# Tuning a nanobody against LafD

The target was LafD, from Vibrio.

Target sequence: MESSPKVTSALLKRLTTCIEQATEQQNWDALKQLDMTMGNILRSHPNCLTERALRPDIEQLKLVHRKAFCALKKAACELEKKLENMQSEQERAQAYQLAMTMEY

Starting nanobody, numbered sequentially along the chain: QVQLQESGGGLVQPGGSLRLSCAASGFQIKYMDMGWFRQAPGKEREFVAASLSLYDSTNYADSVKGRFTISTDNAKNTVYLQMNSLNSGDTAVYYCAAQPAFSLYLRSPASYQYWGQGTQVTVSS

Modelled complex:
């Protein structure tokens, strides 16, 4: 018998660390996968945002998530500027593929 | 059961204003990212605005920035879109949408799970 995974402090700390590392490494594919994972967790366990025992972990997650969002937005803007100046068809194709992962 | 119901659409002359409302039930909007999207005939649904409730911040499509304002009333569990200086390019069905907080992807319709039925906005002279 399988049960839904419960949101724990350890899970939130692991997600926070993964998001922070992906942000620092500019690993936008990893951030997209982490975003999907976070969405699934919150859909399954919406009340975790109000659990007092998880509050410190939620606050740390908010801090790291805000940094990831700002980094993604900044990278997308910089890529948009590069697209305006690209001369190579291969460079444009690679940049377009990357931009699809940054669609915020 | 989750429901989103838009209201406030209608016919307006160019340069006019409208205020759309989206009443939510089945969840509290303060824990959600709320968005407005629109779809003109023959076009794909496009992002208009989003409210990130946990961060008390907003995000707008370039085409509406400065003219449209998204806002929320948590006590009424309602999201608003104030639309000023309307032009013919704003004619569309406007949809309210919701997704869990902490999404990095505010502008993609695919990231939103809950949708209203839409309200028609028509701008014509």
């Amino acid at each position: 018998m399988e049960s839904s995974p419960k949101v724990t402090s350890a899970l939130l700390k692991r997600l926070t660390t993964c998001i922070e590392q992906a942000t620092e490494q500019q690993n936008w594919d990893a951030l997209k996968q982490l975003d999907m994972t976070m969405g699934n967790i919150l859909r399954s366990h919406p009340n975790c945002l109000t659990e007092r025992a998880l509050r410190p972990d939620i606050e740390q997650l908010k801090l790291v998530h805000r940094k990831a969002f700002c980094a993604l937005k900044k990278a997308a803007c910089e890529l948009e500027k590069k697209l305006e100046n690209m001369q190579s068809e291969q460079e444009r194709a690679q940049a377009y593929q990357l931009a699809m992962t940054m669609e915020y | 059961q989750v429901q989103l119901q838009e209201s406030g659409g209608g016919l307006v002359q160019p340069g006019g204003s409208l205020r759309l409302s989206c009443a939510a039930s089945g969840f509290q909007i303060k824990y959600m990212d709320m968005g407005w999207f629109r779809q003109a005939p023959g076009k794909e649904r496009e992002f208009v605005a989003a409210s990130l409730s946990l961060y008390d911040s907003t995000n707008y499509a370039d085409s509406v920035k400065g003219r449209f304002t998204i806002s929320t009333d948590n006590a009424k569990n309602t999201v608003y879109l104030q639309m000023n200086s309307l032009n013919s390019g704003d004619t569309a069905v406007y949809y309210c949408a919701a997704q869990p907080a902490f999404s990095l992807y505010l502008r993609s319709p695919a990231s939103y799970q809950y949708w209203g039925q839409g309200t028609q906005v028509t701008v014509s002279s």

No experiment stands behind what follows: the structures and the outcomes are all predictions.

## Round 1: S103N/L104V/Y105F

We began with S103N/L104V/Y105F, in the nanobody's CDR3, which appeared to compromise predicted binding severely. At the start, S103 only grazed the target. L104 lay among the target's L31, D35, H65, A68 and F69, and Y105 rested against its K32, D35, L72 and E103. The variant had no reliable pose, so we could not single out a cause.

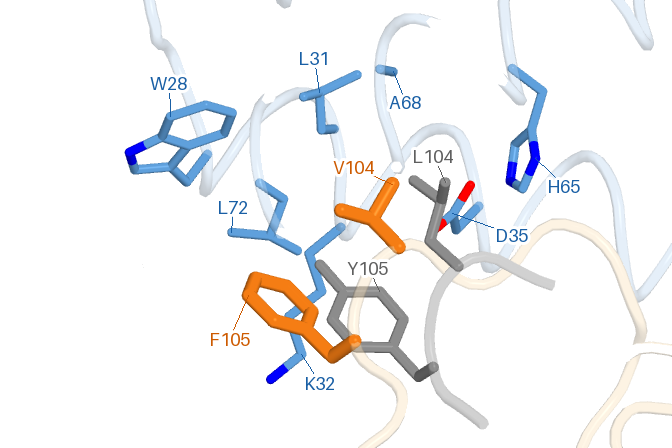
L104V and Y105F near target L31, D35 and L72, with old side chains gray, new ones orange and target residues blue. The close-ups each come from a single predicted structure, whose polar contacts are dashed; the text follows the consensus of the predictions, so the two can differ.

## Round 2: S103T/Y105N/L106Q

With S103T/Y105N/L106Q in place, predicted binding was far weaker than for the current lead, still our starting design. Y105 lost its ring, and L106, which had touched the target's F69, became polar. Giving up that much hydrophobic surface may have hurt, but no dependable complex emerged to show it.

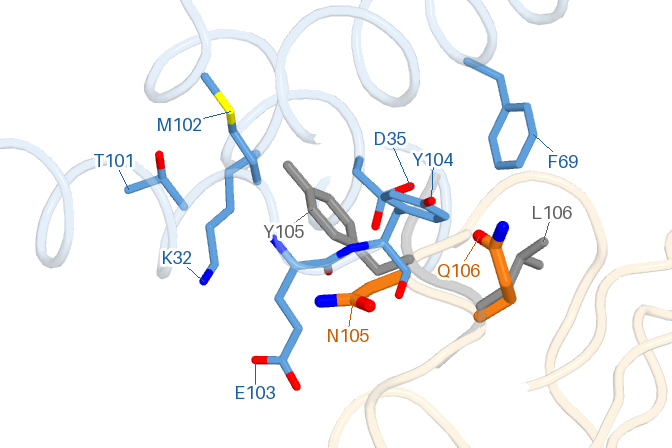
Y105N and L106Q overlaid on the earlier pose, near target K32, D35 and F69.

## Round 3: L52Y

The L52Y variant, changed in CDR2, was predicted to bind less strongly than the current lead. Neither leucine nor tyrosine made steady contact here. Elsewhere, the binder's Y31 let go of target L49, and its Y55 lost both packing and a hydrogen bond with target K62. Perhaps the larger ring nudged the loops without offering anything in return.

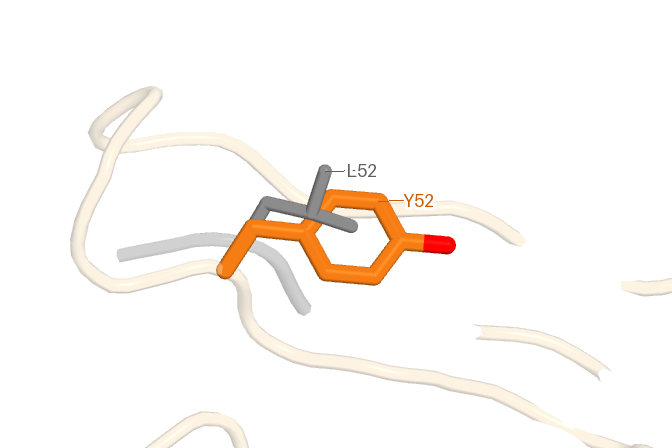
L52Y, with no target residue near enough to draw.

## Round 4: L52Y/Y105F/L106V

Introduced together, L52Y/Y105F/L106V were a predicted improvement, and this variant became the current lead. Now Y52 did reach the target's F69, which position 106 gave up on shrinking to valine. Without its hydroxyl, F105 lost a hydrogen bond to the target's T101 backbone, but it added packing on target L31 and Y104 and a backbone hydrogen bond to D35. The binder's F102 also picked up target M38, although the losses from round 3 recurred.

So the same tyrosine fared differently in different company. Valine may have made room for it at F69, and phenylalanine may have suited the partly hydrophobic patch, but we could credit only the combination.

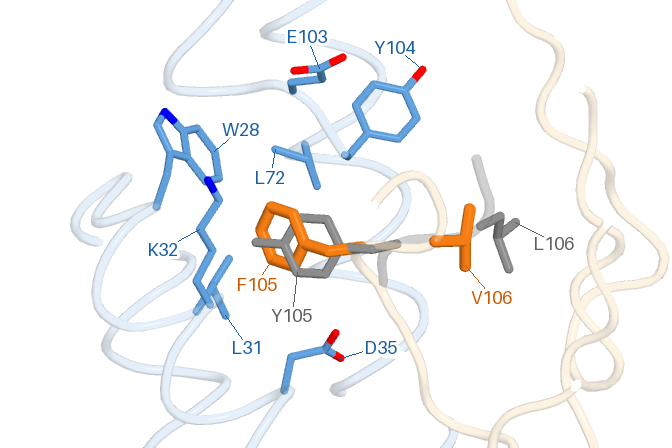
Y105F and L106V near target L31, K32, D35, L72 and Y104.

## Round 5: F102L/F105Y/Q113D

Next came F102L/F105Y/Q113D, all in CDR3, and the predicted call was sharply reduced binding. F102 had spanned the target's M38, L42, L49, L61, K62 and H65; the smaller leucine kept only M38 and H65. Tyrosine at 105 lost target L31 and the backbone bond to D35. D113 did form a salt bridge with target R43, but one charge pair apparently could not make up for the rest.

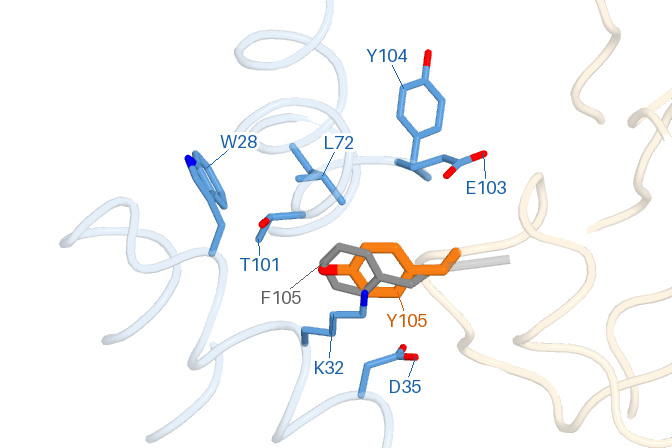
F105Y near target K32, D35, L72 and E103.

## Round 6: Y55E/F102L/F105G

Y55E/F102L/F105G was probably a far looser binder than the current lead, going by the prediction. Y55, in CDR2, had lain across the target's H65, R66 and F69, hydrogen bonding to the first two. Glutamate might in principle pair with R66, but this variant shed three aromatic rings at once and found no convincing pose.

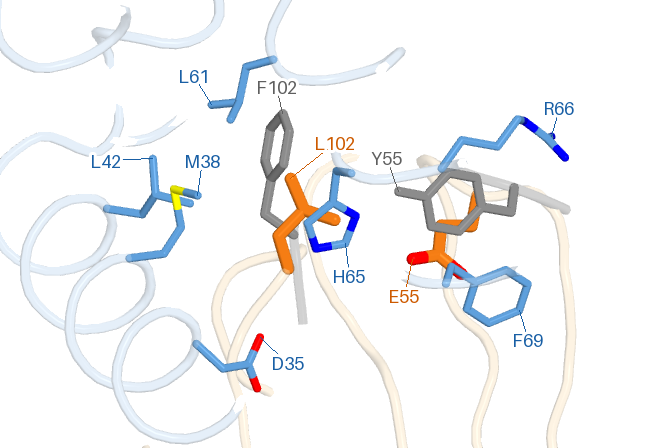
F102L and Y55E overlaid on the earlier pose, near target M38, L42, H65 and R66.

## Round 7: Y52M/Y55N/P100V

In the modelling, Y52M/Y55N/P100V appeared to weaken binding greatly. Both CDR2 tyrosines had leaned on the target's F69, while P100 in CDR3 had met its L42 and R43. Losing two flat rings and a loop-stiffening proline could all have mattered, though the complex was too uncertain to tell.

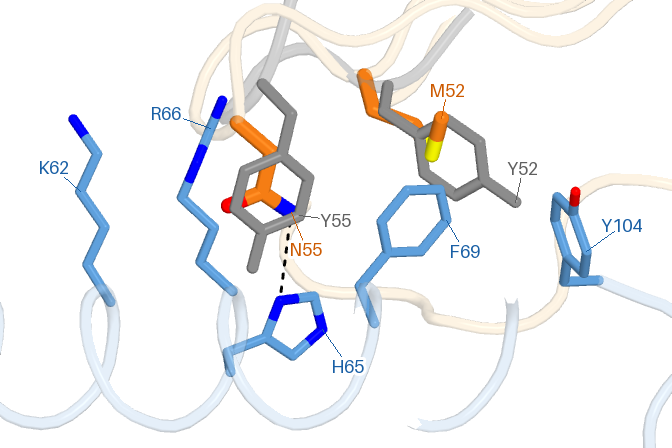
Y55N and Y52M near target H65, R66 and F69.

## Round 8: F102L/L104P/Q113A

With F102L/L104P/Q113A in place, computed binding fell far below that of the current lead. The nanobody docked differently. Its L102 moved into the site L104 had occupied, by target H65, A68 and F69, while P104 was displaced toward W28 and L72. A113 no longer held target R43. That another leucine took over the site suggested how well this side chain suits it.

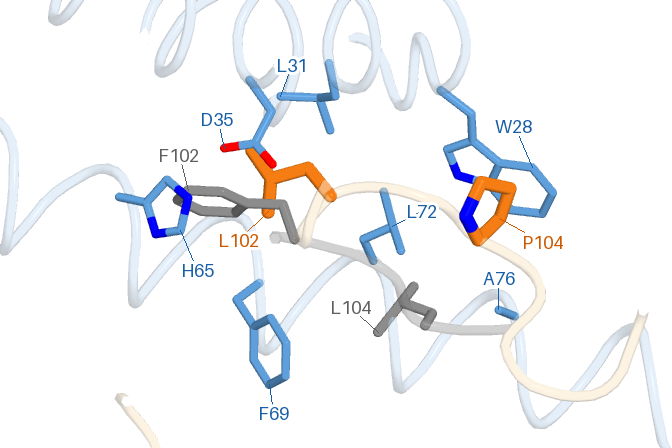
F102L and L104P near target W28, H65, F69 and L72, with the old binder overlaid on the new pose.

## Round 9: L104V

The L104V variant was predicted to bind far less strongly than the current lead. Leucine had nestled against the target's H65, A68 and F69, its backbone hydrogen bonded to D35; with valine, no trustworthy pose remained. Valine is also hydrophobic, but it is shorter and branches next to the backbone, so shape seemed to matter here. This change alone might have accounted for round 1.

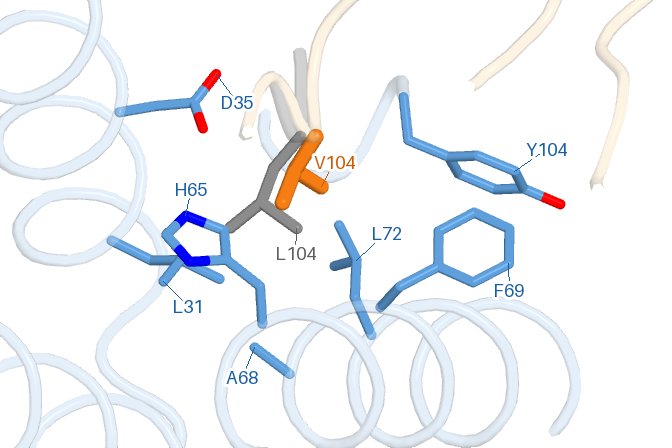
L104V near target L31, D35, H65, A68 and F69.

## Round 10: Y52R/S57A/F102Y

Introduced into this binder, Y52R/S57A/F102Y were a major setback for predicted binding. Arginine replaced the ring beside target F69, and S57 in CDR2 had only brushed F69 and K73. Tyrosine at 102 added a hydroxyl where phenylalanine had faced the target's M38, L42, L49 and L61. Burying a polar group there could be costly, but without a credible pose that stayed a guess.

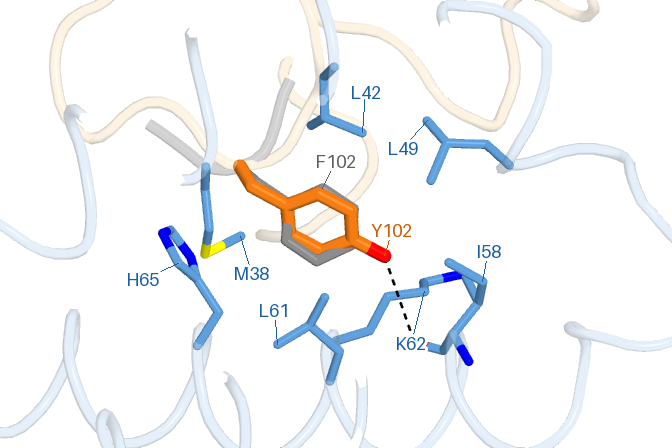
F102Y near target M38, L42, L49 and L61.

## Round 11: L104S

For L104S, the predicted call was much reduced binding. The model could no longer place the nanobody with confidence. Small, polar serine presumably could not fill the space that leucine had taken up by target A68 and F69.

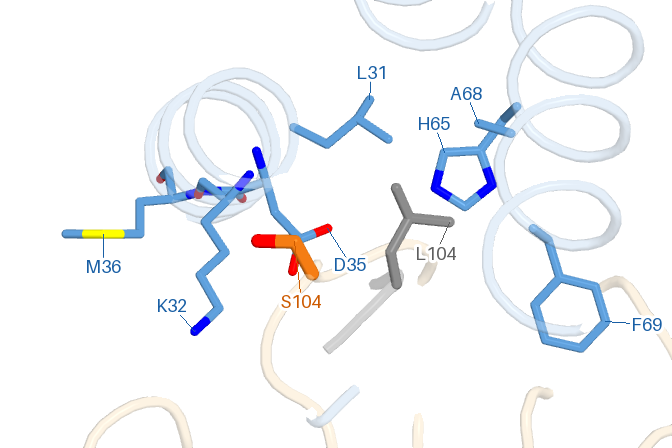
L104S overlaid on the earlier pose, near target D35, H65, A68 and F69.

## Round 12: S103N

S103N was probably tighter than the current lead, by the prediction, and it took over that role. Like serine, asparagine merely skimmed the target's D35 and H65. The gain appeared elsewhere, as a salt bridge from the binder's R107 to the target's E103. Asparagine may have subtly reshaped CDR3, but its own contacts did not explain the result.

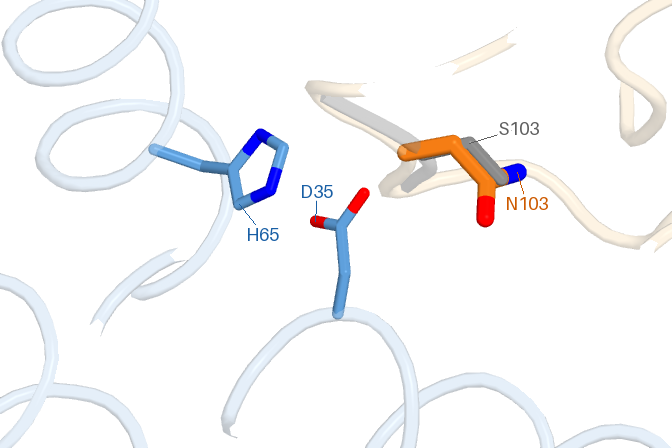
S103N beside target D35 and H65.

## Round 13: Y31I/Y52F/L104F

As computed, Y31I/Y52F/L104F appeared to compromise binding badly. In CDR1, position 31 traded target T50 for P46 and L49, while F52 stayed on F69. F104 kept most of leucine's partners and reached target I19, but lost F69. The binder's Y55 and S57 lost F69 too, and Y55 gave up its bond to the H65 backbone while regaining K62. The bulkier ring at 104 may have pushed things out of register, though it was one change of three.

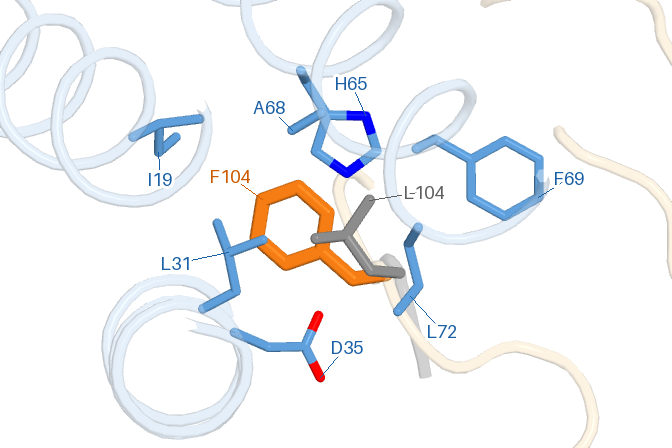
L104F near target I19, L31, H65, A68 and F69.

## Round 14: Y31F/N59T/L104K

With Y31F/N59T/L104K in place, predicted binding was much weaker than for the current lead, and the pose was unresolved. Y31 had touched target T50, and N59 in CDR2 had hydrogen bonded to the backbone of target Y104. Lysine brought a charge to leucine's largely hydrophobic site, a likely mismatch even with the target's D35 nearby.

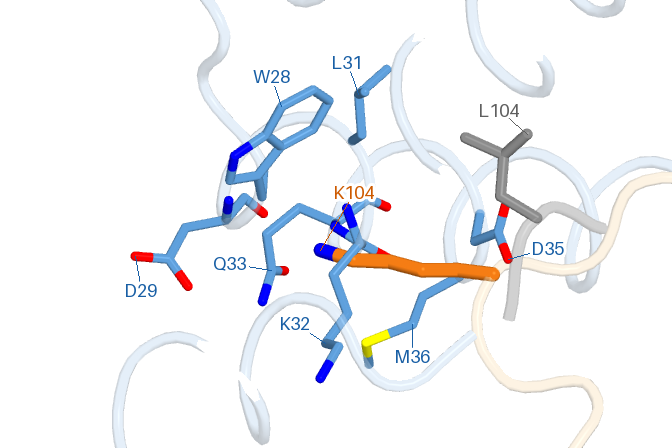
L104K overlaid on the earlier pose, near target L31, K32 and D35.

## Round 15: L104R/F105S/Q113A

The L104R/F105S/Q113A variant was expected to bind far less strongly than the current lead. The nanobody shifted to another pose, where R104 and A113 had no stable partners and S105 just grazed target E2. Removing two neighboring hydrophobic side chains probably left CDR3 with too little to hold it around target L31 and L72.

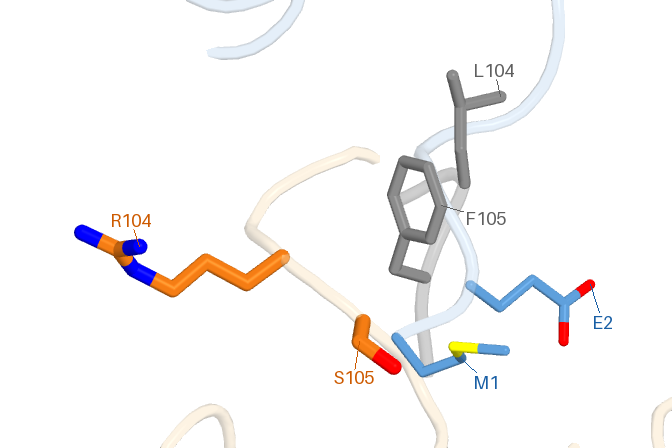
F105S and L104R near target M1 and E2, with the old binder overlaid on the new pose.

## Round 16: N59G/L104G/R107K

Introduced together, N59G/L104G/R107K were a large predicted setback, with no well-defined complex. The glycines removed N59's hydrogen-bonding amide and L104's entire side chain. Lysine kept the charge of R107, which had engaged the target's E103 and Y104, but offered fewer hydrogen-bonding options. Given rounds 9 and 11, losing the leucine may have been enough.

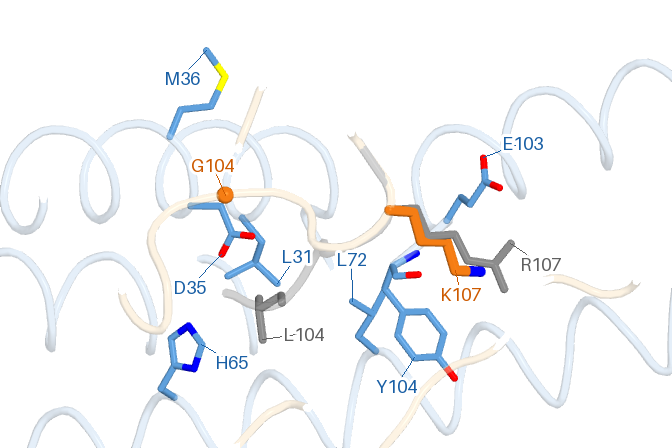
L104G and R107K overlaid on the earlier pose, near target D35, H65, E103 and Y104.

## Round 17: L104P

For L104P, the predicted call was steeply reduced binding, again without a reliable pose. Proline lacks both leucine's reach and a backbone NH, so it likely could preserve neither the packing nor the hydrogen bond to target D35. It may also have bent the loop.

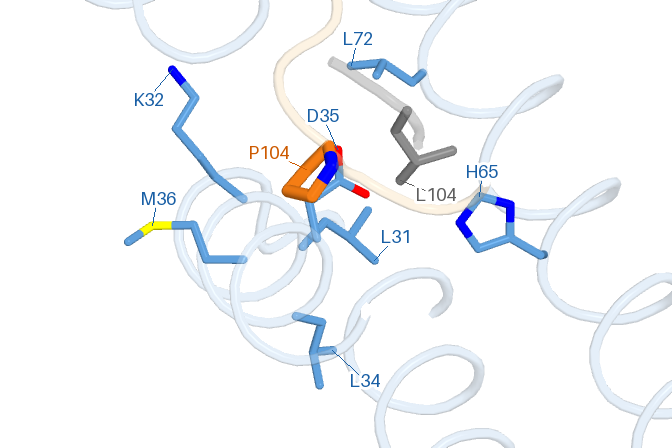
L104P overlaid on the earlier pose, near target L31, D35 and H65.

## What this target wants

The best design came from round 12 and carried L52Y/S103N/Y105F/L106V. It was predicted to bind far better than the start, with a moderately confident interface.

Final sequence: QVQLQESGGGLVQPGGSLRLSCAASGFQIKYMDMGWFRQAPGKEREFVAASYSLYDSTNYADSVKGRFTISTDNAKNTVYLQMNSLNSGDTAVYYCAAQPAFNLFVRSPASYQYWGQGTQVTVSS

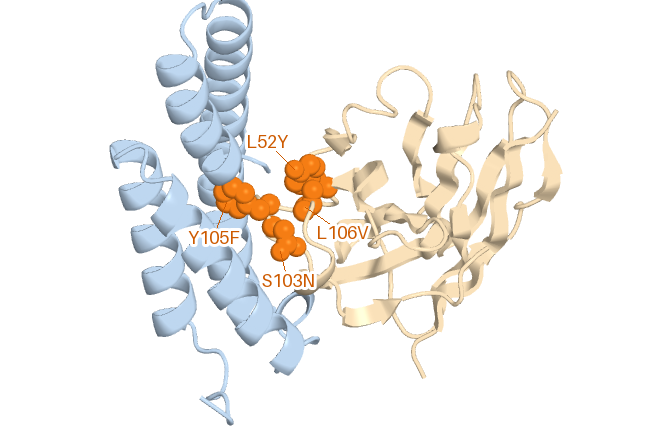
The final complex, with the target pale blue, the binder pale orange and side chains that differ from the start as orange spheres.

The predictions favored a hydrophobic CDR3 set against the target's helices. The clearest preference was for leucine at binder position 104, packed among target L31, H65, A68 and F69, with its backbone bonded to D35. Valine, serine and proline each fared far worse alone, as did every combination that replaced it.

On either side, the models favored phenylalanine: at 102 against target M38, L42, L49 and L61, and at 105 against L31, K32 and L72. They also favored CDR2 tyrosines at 55, on target H65 and R66, and at 52, on F69, the latter only alongside F105 and V106. Those preferences rested on combined changes and were less certain. Asparagine at 103 helped, perhaps indirectly, with the binder's R107 pairing with target E103.

The predictions argued against shrinking the hydrophobic anchors, making them polar or charged, or counting on an outlying salt bridge to replace their packing.